# Mutating a minibinder against a bacterial pyridoxamine 5'-phosphate oxidase domain protein

The target is a bacterial pyridoxamine 5'-phosphate oxidase N-terminal domain-containing protein: MITQEMKEIINSQLAMVATVDAKGQPNIGPKRSMRLWDDKTFIYNENTDGQTRINIEDNGKIEIAFVDRERLLGYRFVGTAEIQTEGTYYEAAKKWAEGRMGVPKAVGIIHVERIFNLQSGANAGKEIT

The starting design is a helical minibinder of 88 residues: SASEEAKEMIWYLADYGDDMAEALQNMLKNGGSPEQIEDMQEDLKAFIKRVKKLKKDGLFASEEQVQEFEEMAEELEKLLEEVKKQNQ

The site on the target consists mostly of loops. One carries the basic Lys31 and Arg32, followed by Ser33. Another presents the polar Asn47, Thr48 and Asp49. A third runs from Gly99 to Val103 and includes Arg100 and the hydrophobic Met101, with Trp96 on a helix and Lys105 on a strand nearby.

All structures and changes in binding described here are computed, not measured. Each mutant is built from the best design so far, called the baseline, and compared with it.

## 1. Asp15Glu, Phe47Leu and Arg50Glu

Predicted binding with Asp15Glu, Phe47Leu and Arg50Glu worsens. The mutations lengthen an acid on binder helix 1, and shrink a hydrophobic side chain and reverse a charge on helix 2. Neither the starting design nor this mutant can be placed reliably on the target, so contacts cannot explain the loss. The starting design remains the baseline.

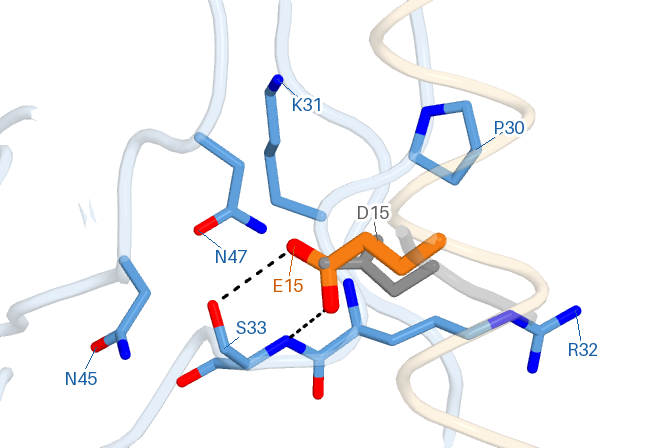
Asp15Glu near target Lys31, Arg32 and Asn47, with the old side chain gray, the new one orange and target residues blue. Each close-up shows one of several predicted models, with close polar atoms joined by dashes; only those that persist from model to model count as bonds in the text.

## 2. Asp19Thr

For Asp19Thr, the computed verdict is destabilizing for binding. Helix 1 trades a negative charge for a β-branched residue that is less suited to a helix. Either could matter, but the binding geometry is still uncertain. The mutation is dropped.

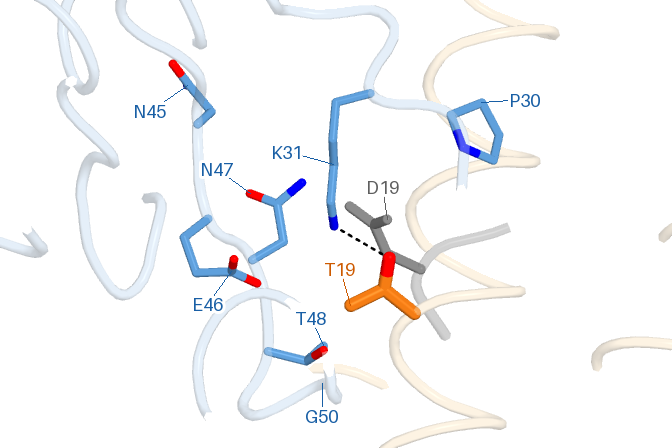
Asp19Thr with target Lys31, Asn47 and Thr48.

## 3. Ala23Val and Asp43Leu

Modelling Ala23Val with Asp43Leu suggests better binding to the target. The binder now takes a defined position, with Val23 on helix 1 resting against target Thr48 and Leu43 on helix 2 grazing target Asn47 and Thr48. Extra nonpolar surface plausibly helps cover this loop, though neither mutation can be credited alone. Both enter the baseline.

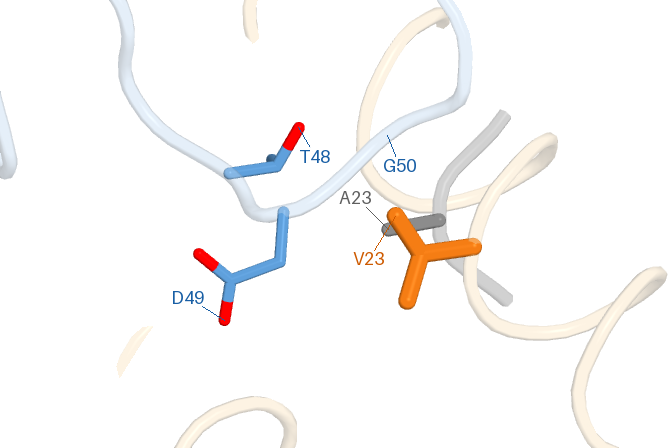
Ala23Val beside target Thr48, Asp49 and Gly50.

## 4. Trp11Ala

Trp11Ala leaves predicted affinity for the target about as it is. On helix 1, the tryptophan lies against target Leu14 and Arg32 and hydrogen-bonds to the Arg32 backbone. Alanine keeps only the packing with Arg32.

Elsewhere, binder Glu8 gains a salt bridge to target Arg100, and binder Tyr12 and Glu22 meet target Asn47 and Gln51, respectively, while binder Val23 leaves target Thr48. Gains may offset losses. The baseline is unchanged.

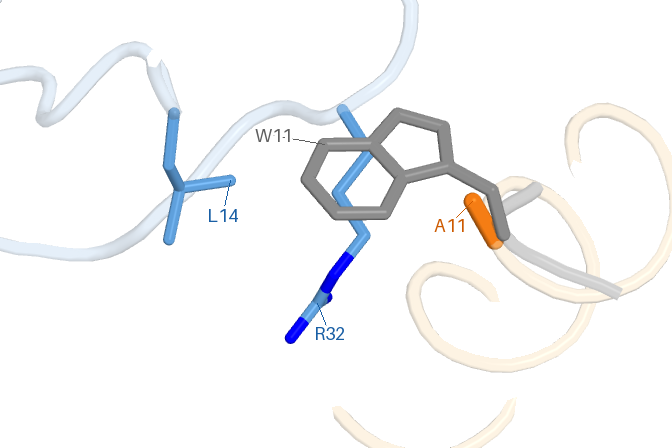
Trp11Ala beside target Leu14 and Arg32.

## 5. Met9Arg and Ala14Gly

With Met9Arg and Ala14Gly, modelled binding worsens. In the baseline, these helix 1 residues touch target Arg100 and Arg32, respectively, whereas the mutant has no dependable placement. The new arginine may repel target Arg100, and glycine may loosen the helix. Neither is kept.

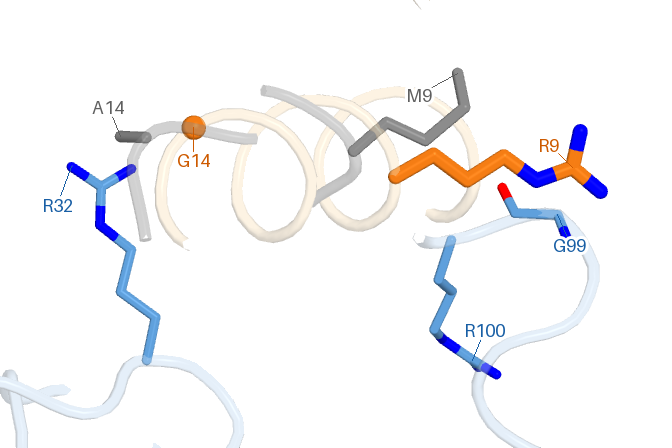
Met9Arg and Ala14Gly with target Arg32, Gly99 and Arg100.

## 6. Asp15Glu, Tyr16Phe and Met40Lys

The combination of Asp15Glu, Tyr16Phe and Met40Lys is predicted to stabilize binding. Binder Glu15 preserves the hydrogen bond to the target Arg32 backbone and packs against target Pro30 and Lys31, but lacks the aspartate's salt bridge to Arg32. Binder Phe16 retains the ring's contacts with target Asn47 and Met101 and adds Thr48.

On helix 2, Lys40 hydrogen-bonds to the backbone of target Thr48, a residue that methionine only brushes, and binder Leu43 gains contact with target Lys105. These contributions cannot be separated, and all three mutations carry forward.

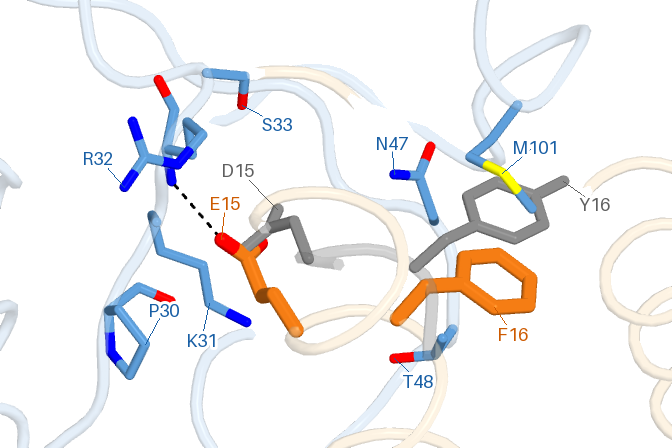
Asp15Glu and Tyr16Phe with target Pro30, Lys31, Arg32, Asn47, Thr48 and Met101.

## 7. Ala46Arg

Calculations on Ala46Arg point to better binding. Alanine on helix 2 scarcely reaches target Met101, while arginine lies against it and hydrogen-bonds to the backbones of target Met101 and Val103. A long donor suits a loop with available carbonyls. That apparently outweighs the nearby positive charge of target Lys105 and the lost contact between binder Phe16 and target Thr48. Arg46 joins the baseline.

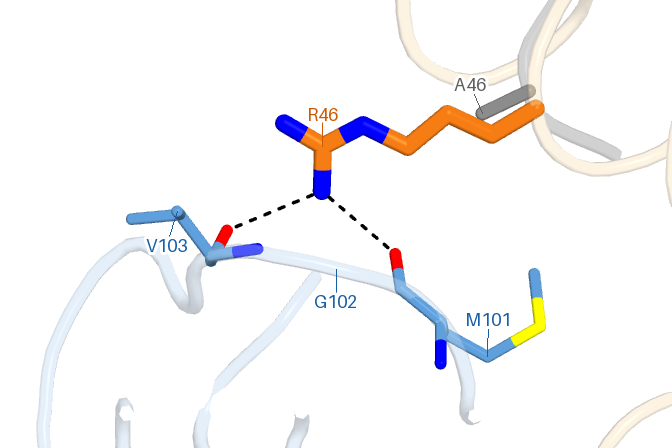
Ala46Arg beside target Met101, Gly102 and Val103.

## 8. Glu15Gly and Met20Ile

Glu15Gly with Met20Ile leaves expected affinity roughly level. Glycine gives up the packing along target Pro30 to Arg32 and the backbone hydrogen bond, while binder position 20 skims target Thr48 with either side chain. Among other shifts, binder Tyr12 loses its hold on target Asn47 and Met101, but binder Asp18 gains a salt bridge to target Arg32, which may partly compensate. The mutations are not adopted.

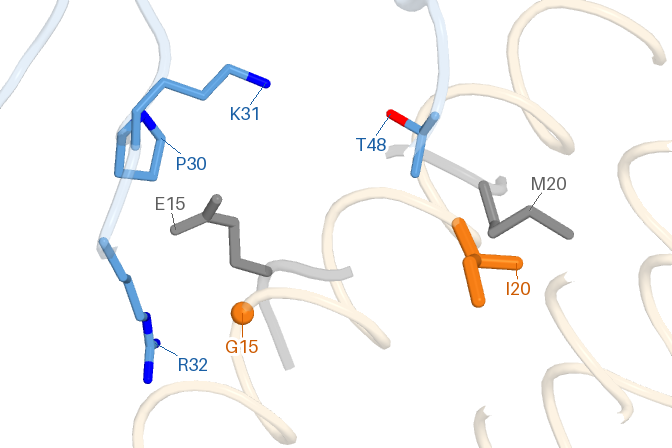
Glu15Gly and Met20Ile with target Pro30, Lys31, Arg32 and Thr48.

## 9. Leu43Phe

Predicted binding with Leu43Phe worsens sharply. Leucine on helix 2 sits against target Thr48 and Lys105, whereas the ring contacts target Asn47, Thr48 and Met101. Binder Tyr12 and Arg46 both lose their packing with Met101, and Arg46 loses its bond to the target Val103 backbone. The larger side chain seems to make its own contacts at its neighbours' expense. Leu43 stays.

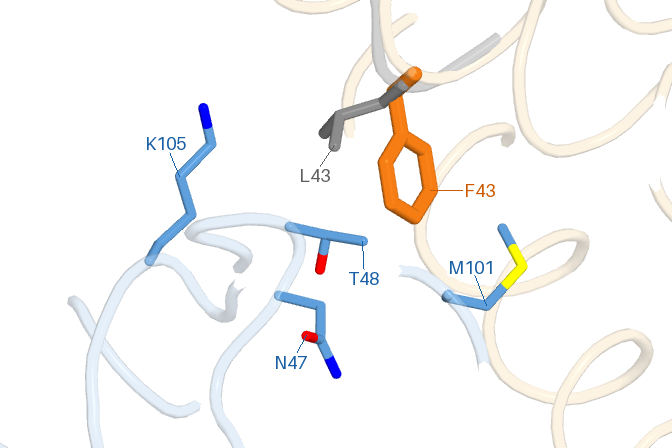
Leu43Phe among target Asn47, Thr48, Met101 and Lys105.

## 10. Met9Leu and Met20Leu

The computed effect of Met9Leu with Met20Leu is to stabilize binding. Binder Leu9 keeps contact with target Arg100 but not Met101, and position 20 still only grazes target Thr48. Binder Arg46 is no longer close to the like charge of target Lys105, although binder Glu15 leaves target Pro30 and binder Arg50 loses a bond to the target Gly99 backbone.

The contacts do not clearly explain the gain; leucine, being less flexible than methionine, may steady helix 1. Both mutations are kept.

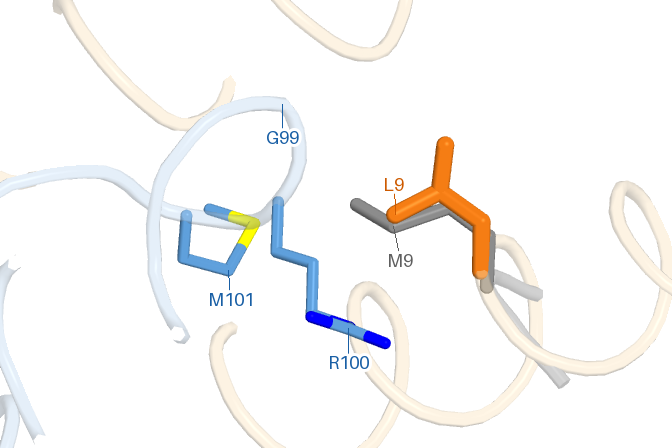
Met9Leu beside target Gly99, Arg100 and Met101.

## 11. Trp11Ala and Arg50Val

Modelling Trp11Ala with Arg50Val suggests better binding. Binder Ala11 touches target Arg32, as tryptophan does. On helix 2, Val50 gives up a hydrogen bond to the target Arg100 backbone but stays against Met101, and binder Glu15 gains a salt bridge to target Arg32.

Trp11Ala alone is neutral in mutant 4, which hints that removing a positive charge near target Arg100 helps, but the baselines differ and the credit is uncertain. Both mutations carry forward.

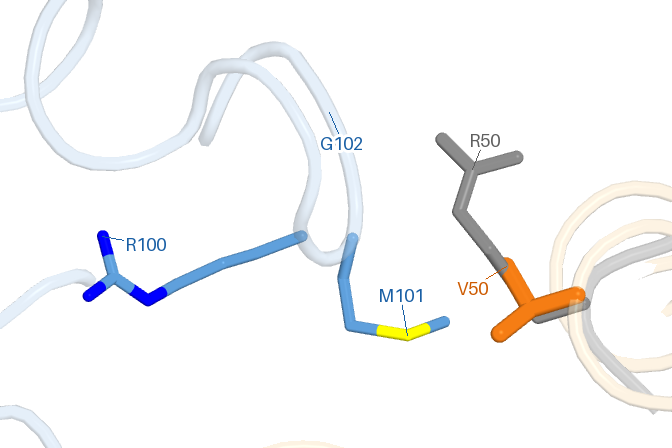
Arg50Val beside target Arg100, Met101 and Gly102.

## 12. Leu9Lys and Arg46Lys

Leu9Lys and Arg46Lys leave computed affinity essentially as it is. Binder Lys9 trades packing against target Arg100 for a glancing contact with Gly99. Binder Lys46 reproduces arginine's bonds to the target Met101 and Val103 backbones and also leans on Met101, so either long donor appears to serve. The baseline stands.

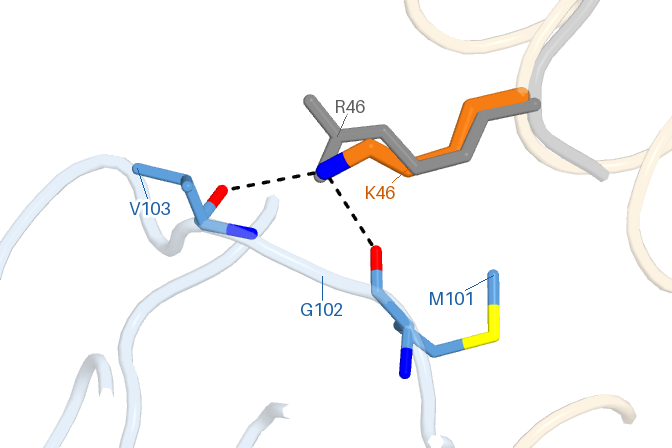
Arg46Lys with target Met101, Gly102 and Val103.

## 13. Leu13Ile and Arg46Lys

Predicted binding with Leu13Ile and Arg46Lys holds. On helix 1, isoleucine covers target Met101 as leucine does. Binder Lys46 again keeps the backbone bonds, here also touching target Met101 and Gly102. Both swaps conserve the local chemistry, which probably explains the result. Neither is adopted.

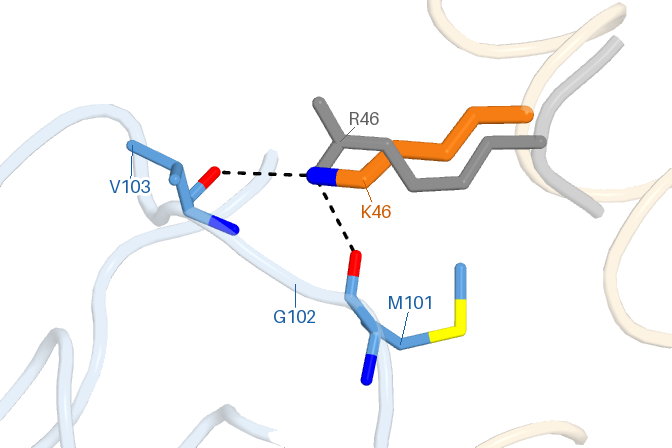
Arg46Lys beside the target loop from Met101 to Val103.

## 14. Asp19Thr and Leu43Gln

For Asp19Thr with Leu43Gln, the predicted verdict is strongly destabilizing for binding. Binder Thr19 still touches target Thr48 but cannot form aspartate's salt bridge to target Lys31. Binder Gln43 exchanges packing against target Thr48 and Lys105 for a hydrogen bond to the Asn47 backbone.

Binder Glu15 also loses its salt bridge, and binder Lys40 switches from the target Thr48 backbone to Asp49. The new polar contacts seem a poor substitute for those lost. Both mutations are discarded.

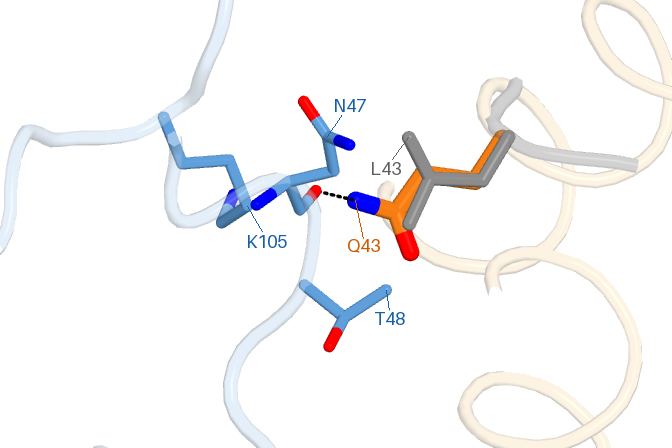
Leu43Gln with target Asn47, Thr48 and Lys105.

## 15. Leu43Asn, Arg46Lys and Phe69Ala

Calculations on Leu43Asn, Arg46Lys and Phe69Ala suggest poorer binding. Like glutamine, binder Asn43 bonds to the target Asn47 backbone and forfeits leucine's packing. Binder Lys46 keeps the bond to target Val103 but not Met101. Position 69 on helix 3 has no lasting target contact either way, though removing its ring could weaken the fold. Since Lys46 is tolerated in mutants 12 and 13, the other mutations are likelier causes. None is kept.

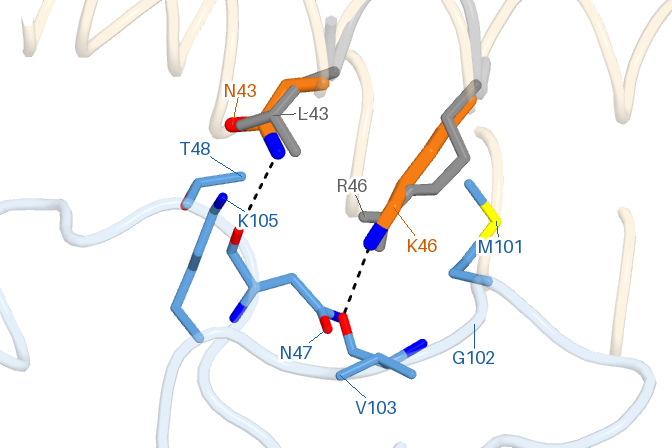
Arg46Lys and Leu43Asn with target Asn47, Thr48, Met101, Val103 and Lys105.

## 16. Ala11Val and Lys40Leu

Ala11Val with Lys40Leu greatly weakens predicted affinity. Binder Val11 only brushes target Leu14 and Arg32, while binder Leu40, lacking a side-chain donor, loses the bond to the target Thr48 backbone. Binder Glu8 and Tyr12 take over from Glu15 against target Arg32, and binder Leu43 slips off target Thr48. Losing the lysine's bond is a plausible cause, though valine may contribute. The baseline is retained.

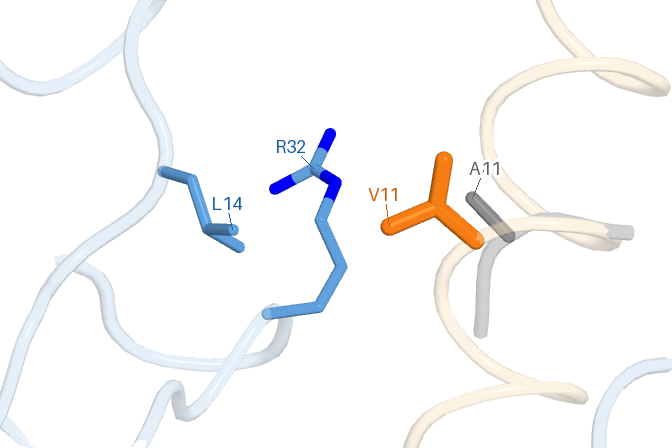
Ala11Val beside target Leu14 and Arg32.

## What this target wants from a binder

The best design is mutant 11, which has a confidently modelled interface and is predicted to bind far better than the start. It carries Met9Leu, Trp11Ala, Asp15Glu, Tyr16Phe, Met20Leu, Ala23Val, Met40Lys, Asp43Leu, Ala46Arg and Arg50Val.

Its sequence is: SASEEAKELIAYLAEFGDDLAEVLQNMLKNGGSPEQIEDKQELLKRFIKVVKKLKKDGLFASEEQVQEFEEMAEELEKLLEEVKKQNQ

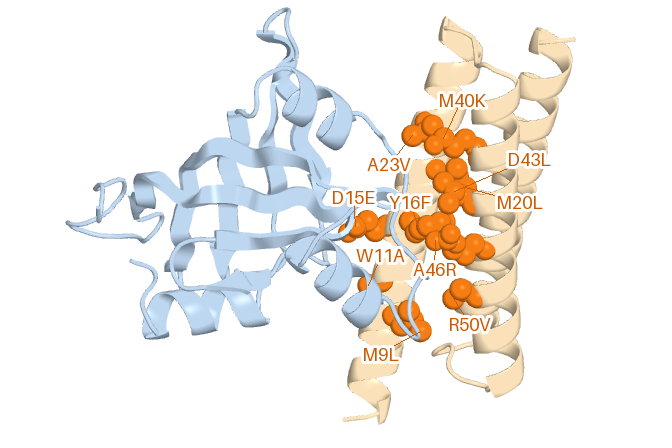
The final complex, with the target pale blue, the binder pale orange and side chains that differ from the start as orange spheres.

The predictions favor nonpolar cover for target Met101, supplied by binder Tyr12, Leu13, Phe16 and Val50. Tyr12 also contacts target Ser33, Trp96 and Arg100 and hydrogen-bonds to Asn47. Acids at binder positions 15 and 19 pair with target Arg32 and Lys31, respectively, although Glu15 appears replaceable. Alanine suffices at binder position 11.

On helix 2, the models favor long donors that reach the target's loop backbones: lysine at 40 for target Thr48, and arginine or lysine at 46 for target Met101 and Val103. Between them, leucine at 43 fits against target Thr48 and Lys105.

The clearest thing to avoid is phenylalanine at binder position 43, and threonine at 19 also fares poorly on its own. Evidence from combined mutations argues, less firmly, against polar residues at 43, arginine at 9 with glycine at 14, and valine at 11 with leucine at 40.